Engineer: The target is the nucleotide-binding protein PP_0949: MRLIIVSGRSGSGKSTALDVLEDSGFYCIDNLPAGLLPQLAENALINTELLQPKVAVSIDARNLPSHLMRFPELLEEARARHIQCDVLYLDADEEVLLKRFSETRRRHPLTNANRSLAEAIRVESDLLGPIADLADLKIDTTNLNLYQLRDSIKLRLLNQPEPGTAFLVESFGFKRGMPVDADLVFDVRCLPNPYWKPELREHSGLDQPVIDYLAAQPDVEDMYNDISSYLLKWLPRFAASNRAYVTIAIGCTGGHHRSVYITERLGRQLQQTLKNVQVRHRDL

The starting minibinder is: MSFEEIFDKYFKEFDEALKSPGVTPEVLEKIKENMLRDAKDLDEDEKEYFLNMAKLYRFLYDLYVKR

Backbone model:
Amino acid sequence: MRLIIVSGRSGSGKSTALDVLEDSGFYCIDNLPAGLLPQLAENALINTELLQPKVAVSIDARNLPSHLMRFPELLEEARARHIQCDVLYLDADEEVLLKRFSETRRRHPLTNANRSLAEAIRVESDLLGPIADLADLKIDTTNLNLYQLRDSIKLRLLNQPEPGTAFLVESFGFKRGMPVDADLVFDVRCLPNPYWKPELREHSGLDQPVIDYLAAQPDVEDMYNDISSYLLKWLPRFAASNRAYVTIAIGCTGGHHRSVYITERLGRQLQQTLKNVQVRHRDL
Amino acid sequence: MSFEEIFDKYFKEFDEALKSPGVTPEVLEKIKENMLRDAKDLDEDEKEYFLNMAKLYRFLYDLYVKR
């Protein structure tokens, strides 16, 4: 059995995540009673030789608070059944959640006569803390539209050709914010910047003119060698520590040139020795 | 009945039914009907919680007994 637990604050994108999982063959249960996690996992071992059920459940602030507080022990009981169990936590900045609710006219599950929407969102954070702390994968949906969220779910959860740790090497631009879900961040802004060459400005780190420029720079090669040596040494050890997901983020100012070039090159090199390596260019 | 009283009662009934060698979809549906009747005065989110509990026990029946 493969079990995905989807959690997050209201408006973070949980229903979209469940829709993507259902479209890919998961049996989906919205608002699962958290107290039933061990029973779900216990029964998942029946007749595993012929059928490996794929199940996705959401567990959020609609649950009984006493069960949410016990989530760490309930998850441990479920994992004792030797199933593949991943916790996905979706979130967004409070201002974005407020805007989404004002536009959708949906009622927040924790609002009442004595609690505003903003207060409900903050209470929801506290109630979901035990789940957020145990998440195997966190996705910040603040700057994602519907299609980008769907693509993130597919990339991170569904594009797993082999068992083991899923590695993502991701380029980004600091001007669009650092990815809060990255486990390792490498800042490469000190490297020569192709942006100051007008003929290169409209190109990206995927285009040959930018590749040729950066490949000729000794500082770029030196930085690449340090980053690649670190990752080749330590990523296998992260995999051995039973981590389900590891994200390596490479950042420059715009996320178009230096970070893209380095990320593509790292991805190709890591794929030679590690399984389940994906590459993403967030700001392209 | 309070949310917690309904949960504790029907969690026990569903669990016992699923462990019974005579369990059928009709038995599970009867437990669901009784549970929703006891939950009739709860708010819509609390009623939805119990609907999903019944869906889970039907899924477990299909997984456990259908074989």

How does it sit?

Analyst: The structures and the effects of each edit are computed, not measured. The binder uses its first and third helices. From the first, Phe3, Phe7 and Phe11 lie against target residues including Leu64, Pro33 and Leu36. The third runs from Tyr49, beside the target's Asn63, across the target's Ile29 and Tyr27, to Tyr64, beside the target's Ile46.

Engineer: The first step is Asn52 to Glu. Is it predicted to weaken binding?

Analyst: Yes, it is. Asn52 hydrogen-bonds to the backbone of the target's Asp30, and with Glu the binder has no reliable placement. Glu is longer, cannot donate a hydrogen bond and brings negative charge near an aspartate, any of which could matter. Asn stays.

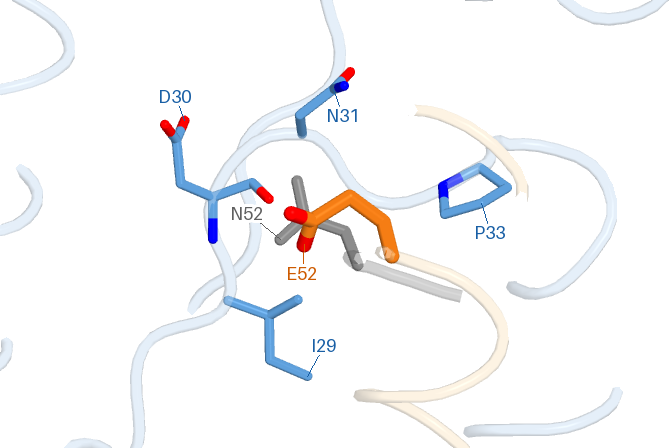
Asn52 to Glu near the target's Asp30 and Asn31, with the old side chain gray, the new one orange and target residues blue. In every panel, a dashed line is a polar contact in that particular model; a bond that most other predictions lack is treated as absent in the text.

Engineer: What is the expected outcome of Asp15 to Tyr, Leu18 to Phe and Phe59 to Tyr together?

Analyst: Probably unchanged binding. Tyr15 rests against the target's Gln39 and hydrogen-bonds to its Glu42, while Phe18 meets the target's Asn43 more fully than Leu did. Tyr59 keeps the same partners, the target's Tyr27 and Val55. Contacts elsewhere come and go, so gains and losses may cancel. None of the edits is kept.

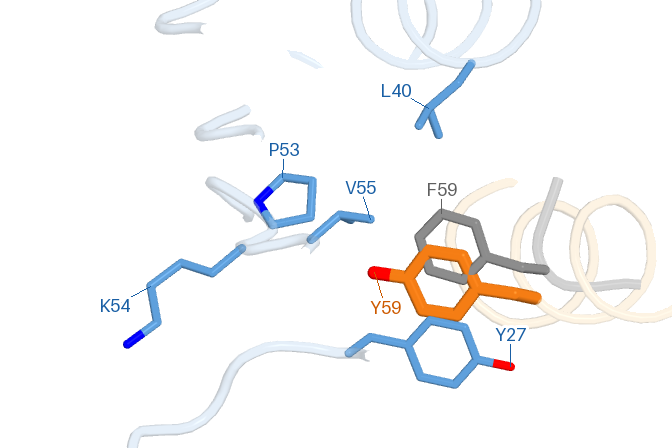
Phe59 to Tyr beside the target's Tyr27 and Val55.

Engineer: Is predicted binding impaired by Glu48 to Met?

Analyst: No, it's preserved. Glu48 sits near the like charge of the target's Asp30, whereas Met makes no lasting contact. That repulsion apparently costs little, and the starting design remains the running best.

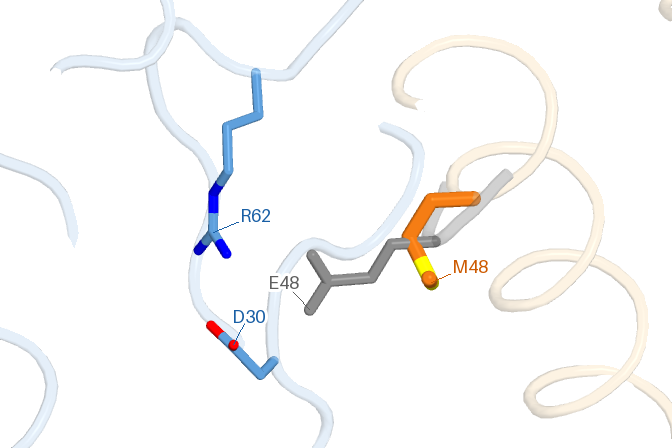
Glu48 to Met near the target's Asp30 and Arg62.

Engineer: Rate Tyr49 to Phe, Phe59 to Tyr and Tyr64 to Lys as a set: helps, hurts or neutral?

Analyst: Helps, by prediction. Phe49 stays against the target's Pro33 and Asn63 but gives up the hydrogen bond to the latter. Tyr59 keeps its partners, and Lys64 loses touch with the target's Ile46. The binder's Phe7 and Met53 both gain contact with the target's Leu36, which may reflect closer seating. No single edit can take the credit, and all three enter the running best.

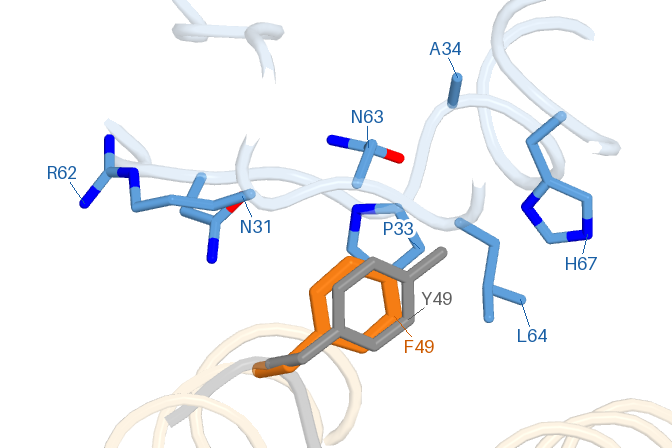
Tyr49 to Phe beside the target's Pro33 and Asn63.

Engineer: Does Arg67 to Lys weaken binding in the model?

Analyst: No, binding looks unaffected. Arg67, at the binder's tip, has no stable partner, while Lys hydrogen-bonds to the backbone of the target's Ile46. A bond from a flexible chain end may be worth little. Arg stays.

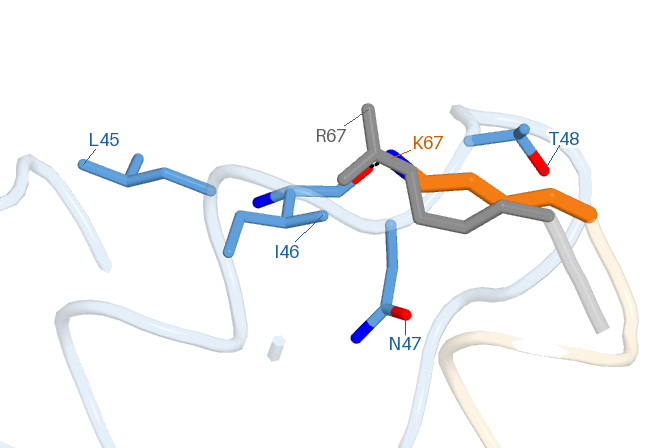
Arg67 to Lys near the target's Ile46 and Asn47.

Engineer: What is the expected outcome of Leu18 to Phe alone?

Analyst: Probably improved binding. Leu18, in the first helix, only grazes the target's Asn43, while Phe lies against it. The larger, flat ring plausibly covers surface that Leu can hardly reach. Phe18 joins the running best.

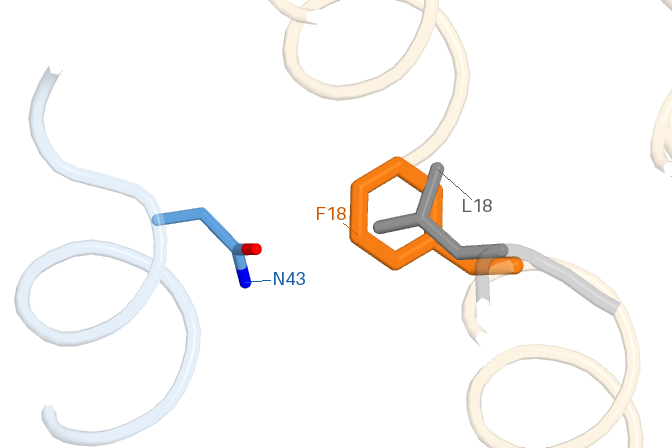
Leu18 to Phe beside the target's Asn43.

Engineer: Is predicted binding impaired by Asp15 to Tyr alone?

Analyst: Yes, impaired. In the running best, Asp15 hydrogen-bonds to the target's Gln39, and Tyr leans on that residue without the bond. The small polar group may suit this spot better, so Asp stays. This loss could have masked the benefit of Phe18 in the second step, though the surrounding sequence differs.

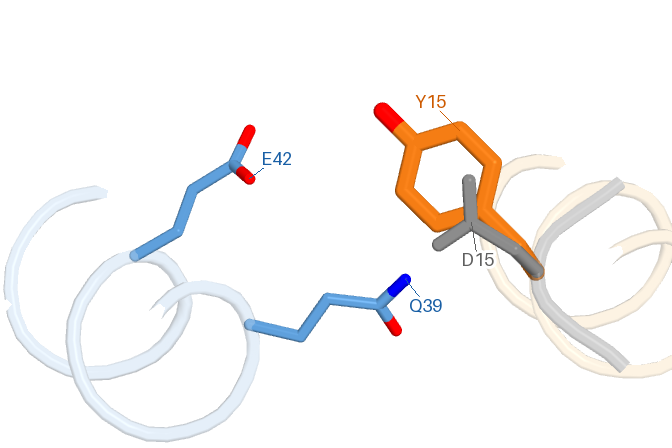
Asp15 to Tyr near the target's Gln39 and Glu42.

Engineer: Rate Lys55 to Met, Tyr57 to Ser and Leu63 to Tyr together.

Analyst: The set is predicted to hurt badly. Lys55 lies along the target's Tyr27 and Ile29 and hydrogen-bonds to the backbone of its Cys28. Tyr57 brushes the target's Leu36 and Gln39, and Leu63 its Pro53. After the edits, the model cannot place the binder with confidence. Met cannot make the lysine's bond, but Ser could also destabilize the helix, or Tyr crowd the interface. All three are dropped.

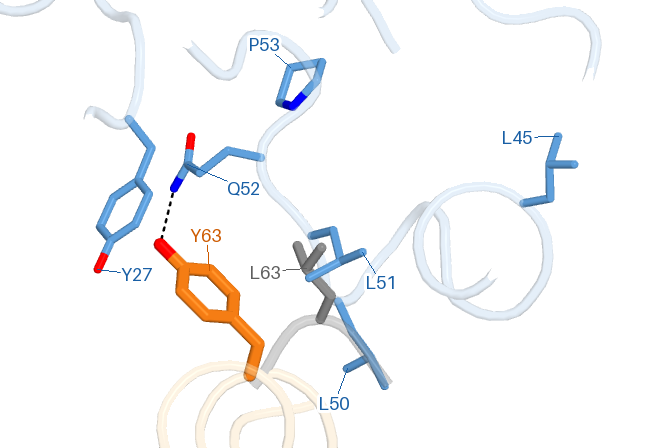
Leu63 to Tyr near the target's Tyr27 and Pro53.

Engineer: Is Phe11 to Met expected to weaken binding?

Analyst: No, it looks unaffected. Met covers the target's Leu36 and Gln39 as Phe does, with some reshuffling of contacts elsewhere. A sizeable hydrophobic side chain seems sufficient here, ring or not. Phe stays.

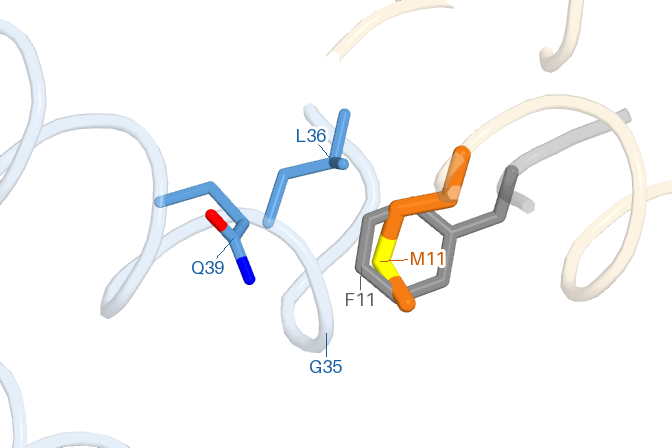
Phe11 to Met against the target's Leu36 and Gln39.

Engineer: What is the expected outcome of Phe3 to Leu?

Analyst: Probably much improved binding. Both side chains touch the target's Leu64. With Leu, the binder's Phe7 also reaches the target's Gly35, and the binder's Leu63 settles against the target's Pro53, though Asp15 loses its hydrogen bond. The smaller residue may let the helices seat better, but the contacts don't fully explain so large a gain. Leu3 enters the running best.

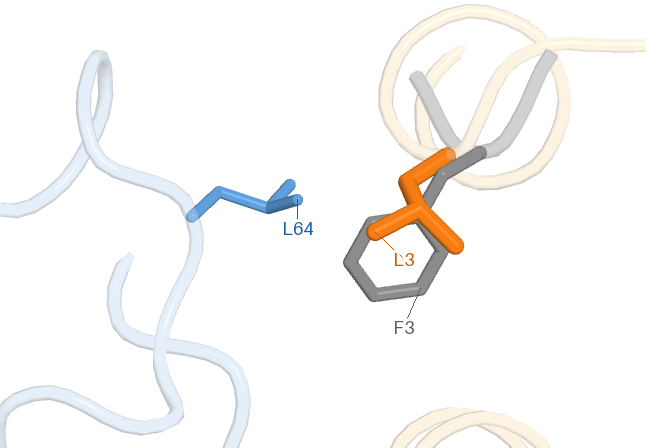
Phe3 to Leu beside the target's Leu64.

Engineer: Is computed binding impaired by Lys66 to Pro?

Analyst: No, it's preserved. Lys66 has no consistent partner, and Pro just skims the target's Asn47. Proline disrupts helices, but at the very end of one there is probably little to disrupt. Lys stays.

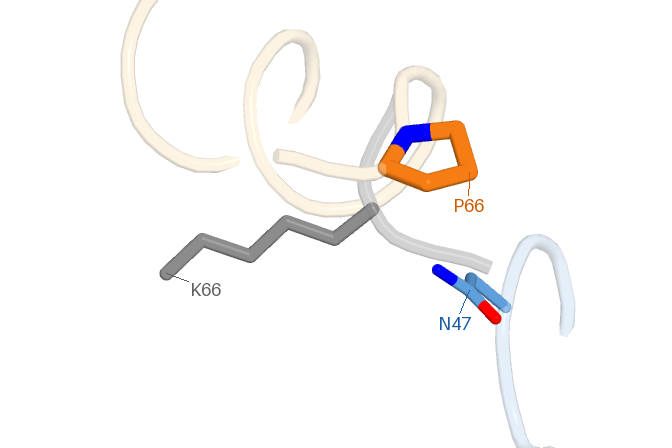
Lys66 to Pro near the target's Asn47.

Engineer: How would you rate Phe7 to Asn?

Analyst: It hurts greatly in the prediction. Phe7 spans the target's Pro33, Gly35, Leu36, Leu64 and His67, and Asn retains only Leu64. A small polar amide presumably leaves this largely nonpolar patch uncovered. The edit is dropped.

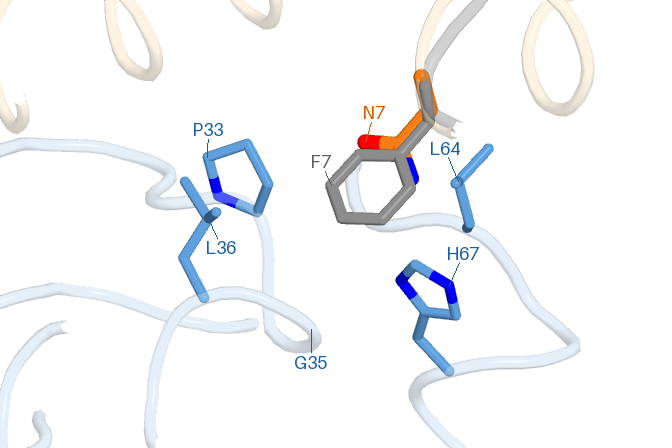
Phe7 to Asn among the target's Pro33, Leu36, Leu64 and His67.

Engineer: Does Arg67 to Asn weaken predicted binding?

Analyst: No, it looks unaffected. Arg67 now lightly touches the target's Asn47 and Leu50, and Asn holds on to nothing. Like the Lys result, this suggests the tip contributes little. The running best is unchanged.

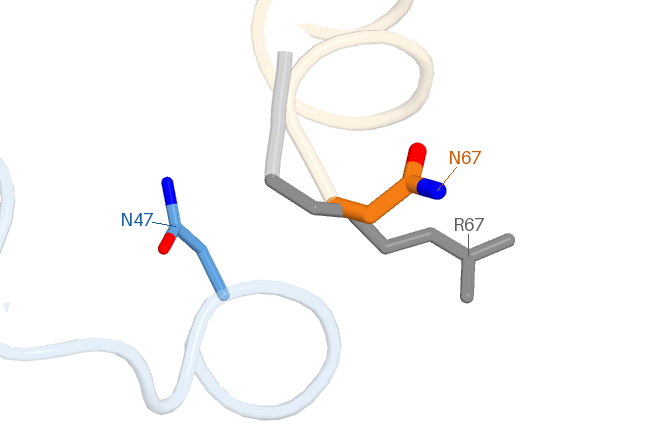
Arg67 to Asn near the target's Asn47.

Engineer: What is the expected outcome of Phe7 to Leu?

Analyst: Probably much diminished binding. Leu keeps the target's Pro33 and Leu64 but misses its Gly35, Leu36 and His67. Since both Asn and Leu fall far short, the position seems to need the ring's breadth as well as its hydrophobicity. Phe stays.

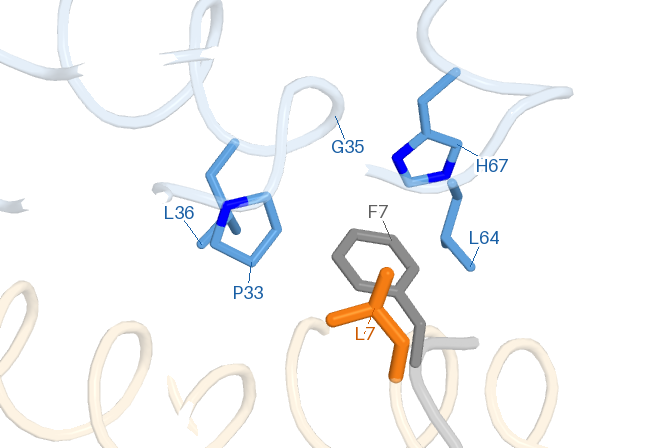
Phe7 to Leu among the target's Pro33, Gly35, Leu36, Leu64 and His67.

Engineer: Is predicted binding impaired by Phe18 to Thr, Leu56 to Asp and Tyr57 to Phe together?

Analyst: Yes, severely. Leu56 nestles among the target's Ile29, Leu32, Leu36 and Leu40, and the edited binder finds no dependable position. Burying a charge there is the likeliest cause, but it isn't isolated: Thr18 removes the ring beside the target's Asn43, and Phe57 removes a hydroxyl from a marginal contact. None is kept.

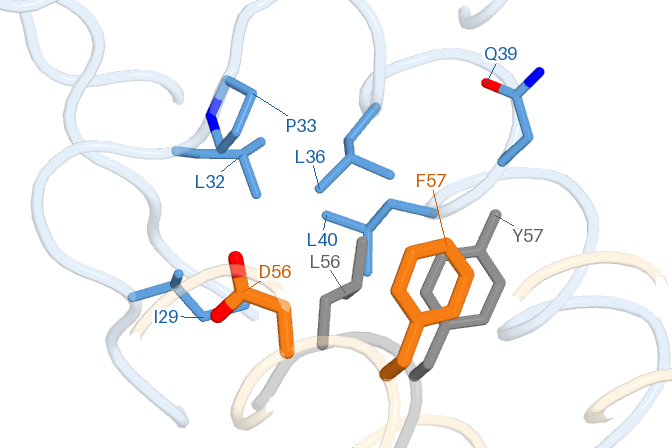
Leu56 to Asp and Tyr57 to Phe near the target's Ile29, Leu32, Leu36 and Leu40.

Engineer: Rate Phe49 to Ser.

Analyst: Hurts, according to the model. Phe49 covers the target's Asn31, Pro33, Asn63 and Leu64, while Ser only brushes Asn31 and Pro33. The lost bulk probably leaves a gap, and the binder's Glu48 again lies near the like-charged Asp30 of the target. Phe stays.

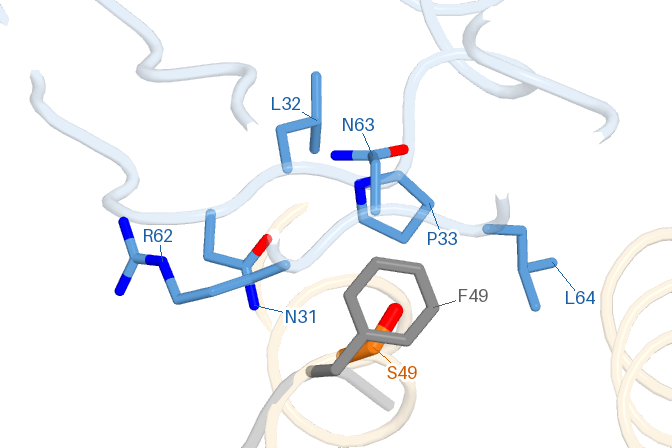
Phe49 to Ser near the target's Asn31, Pro33, Asn63 and Leu64.

Engineer: Are Phe18 to Leu, Thr24 to Ser and Phe49 to Tyr together expected to weaken binding?

Analyst: Yes, they are. Leu18 again scarcely reaches the target's Asn43, and loop position 24 stays clear of the target either way. Tyr49 regains its hydrogen bond to the target's Asn63 but loses contact with its Asn31. Undoing the earlier gain at position 18 could account for the drop, so Tyr49 cannot be singled out. The set is dropped.

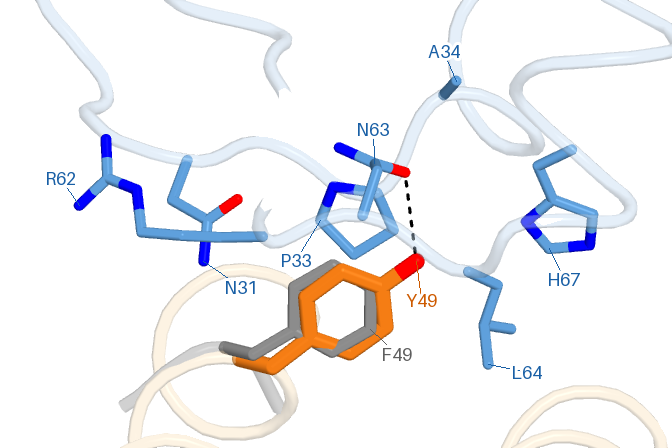
Phe49 to Tyr beside the target's Asn31, Pro33 and Asn63.

Engineer: Which design is best overall?

Analyst: The one carrying Phe3 to Leu, Leu18 to Phe, Tyr49 to Phe, Phe59 to Tyr and Tyr64 to Lys. It has a confidently modelled interface and is predicted to bind far better than the start: MSLEEIFDKYFKEFDEAFKSPGVTPEVLEKIKENMLRDAKDLDEDEKEFFLNMAKLYRYLYDLKVKR

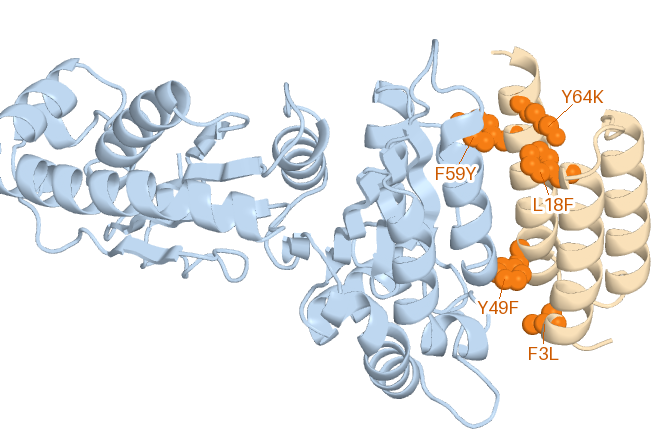
The final complex, with the target pale blue, the binder pale orange and side chains that differ from the start as orange spheres.

Engineer: What does this target want from a binder?

Analyst: The predictions favor nonpolar cover of well-matched size. On the binder, that means Phe7 and Phe49 around the target's Pro33, Phe18 against its Asn43, and the smaller Leu3 beside its Leu64. Position 11 accepts Phe or Met. Asn52 supplies hydrogen bonds to the target's backbone. Leu56 in the hydrophobic patch and Lys55 along the target's strand also look worth keeping, though both change only alongside other edits.

The predictions argue against shrinking binder positions 7 or 49, Glu at 52, Tyr at 15 and probably a charge at 56. The edits at 48, 66 and 67 make little difference, and an added hydrogen bond alone does not ensure stronger predicted binding.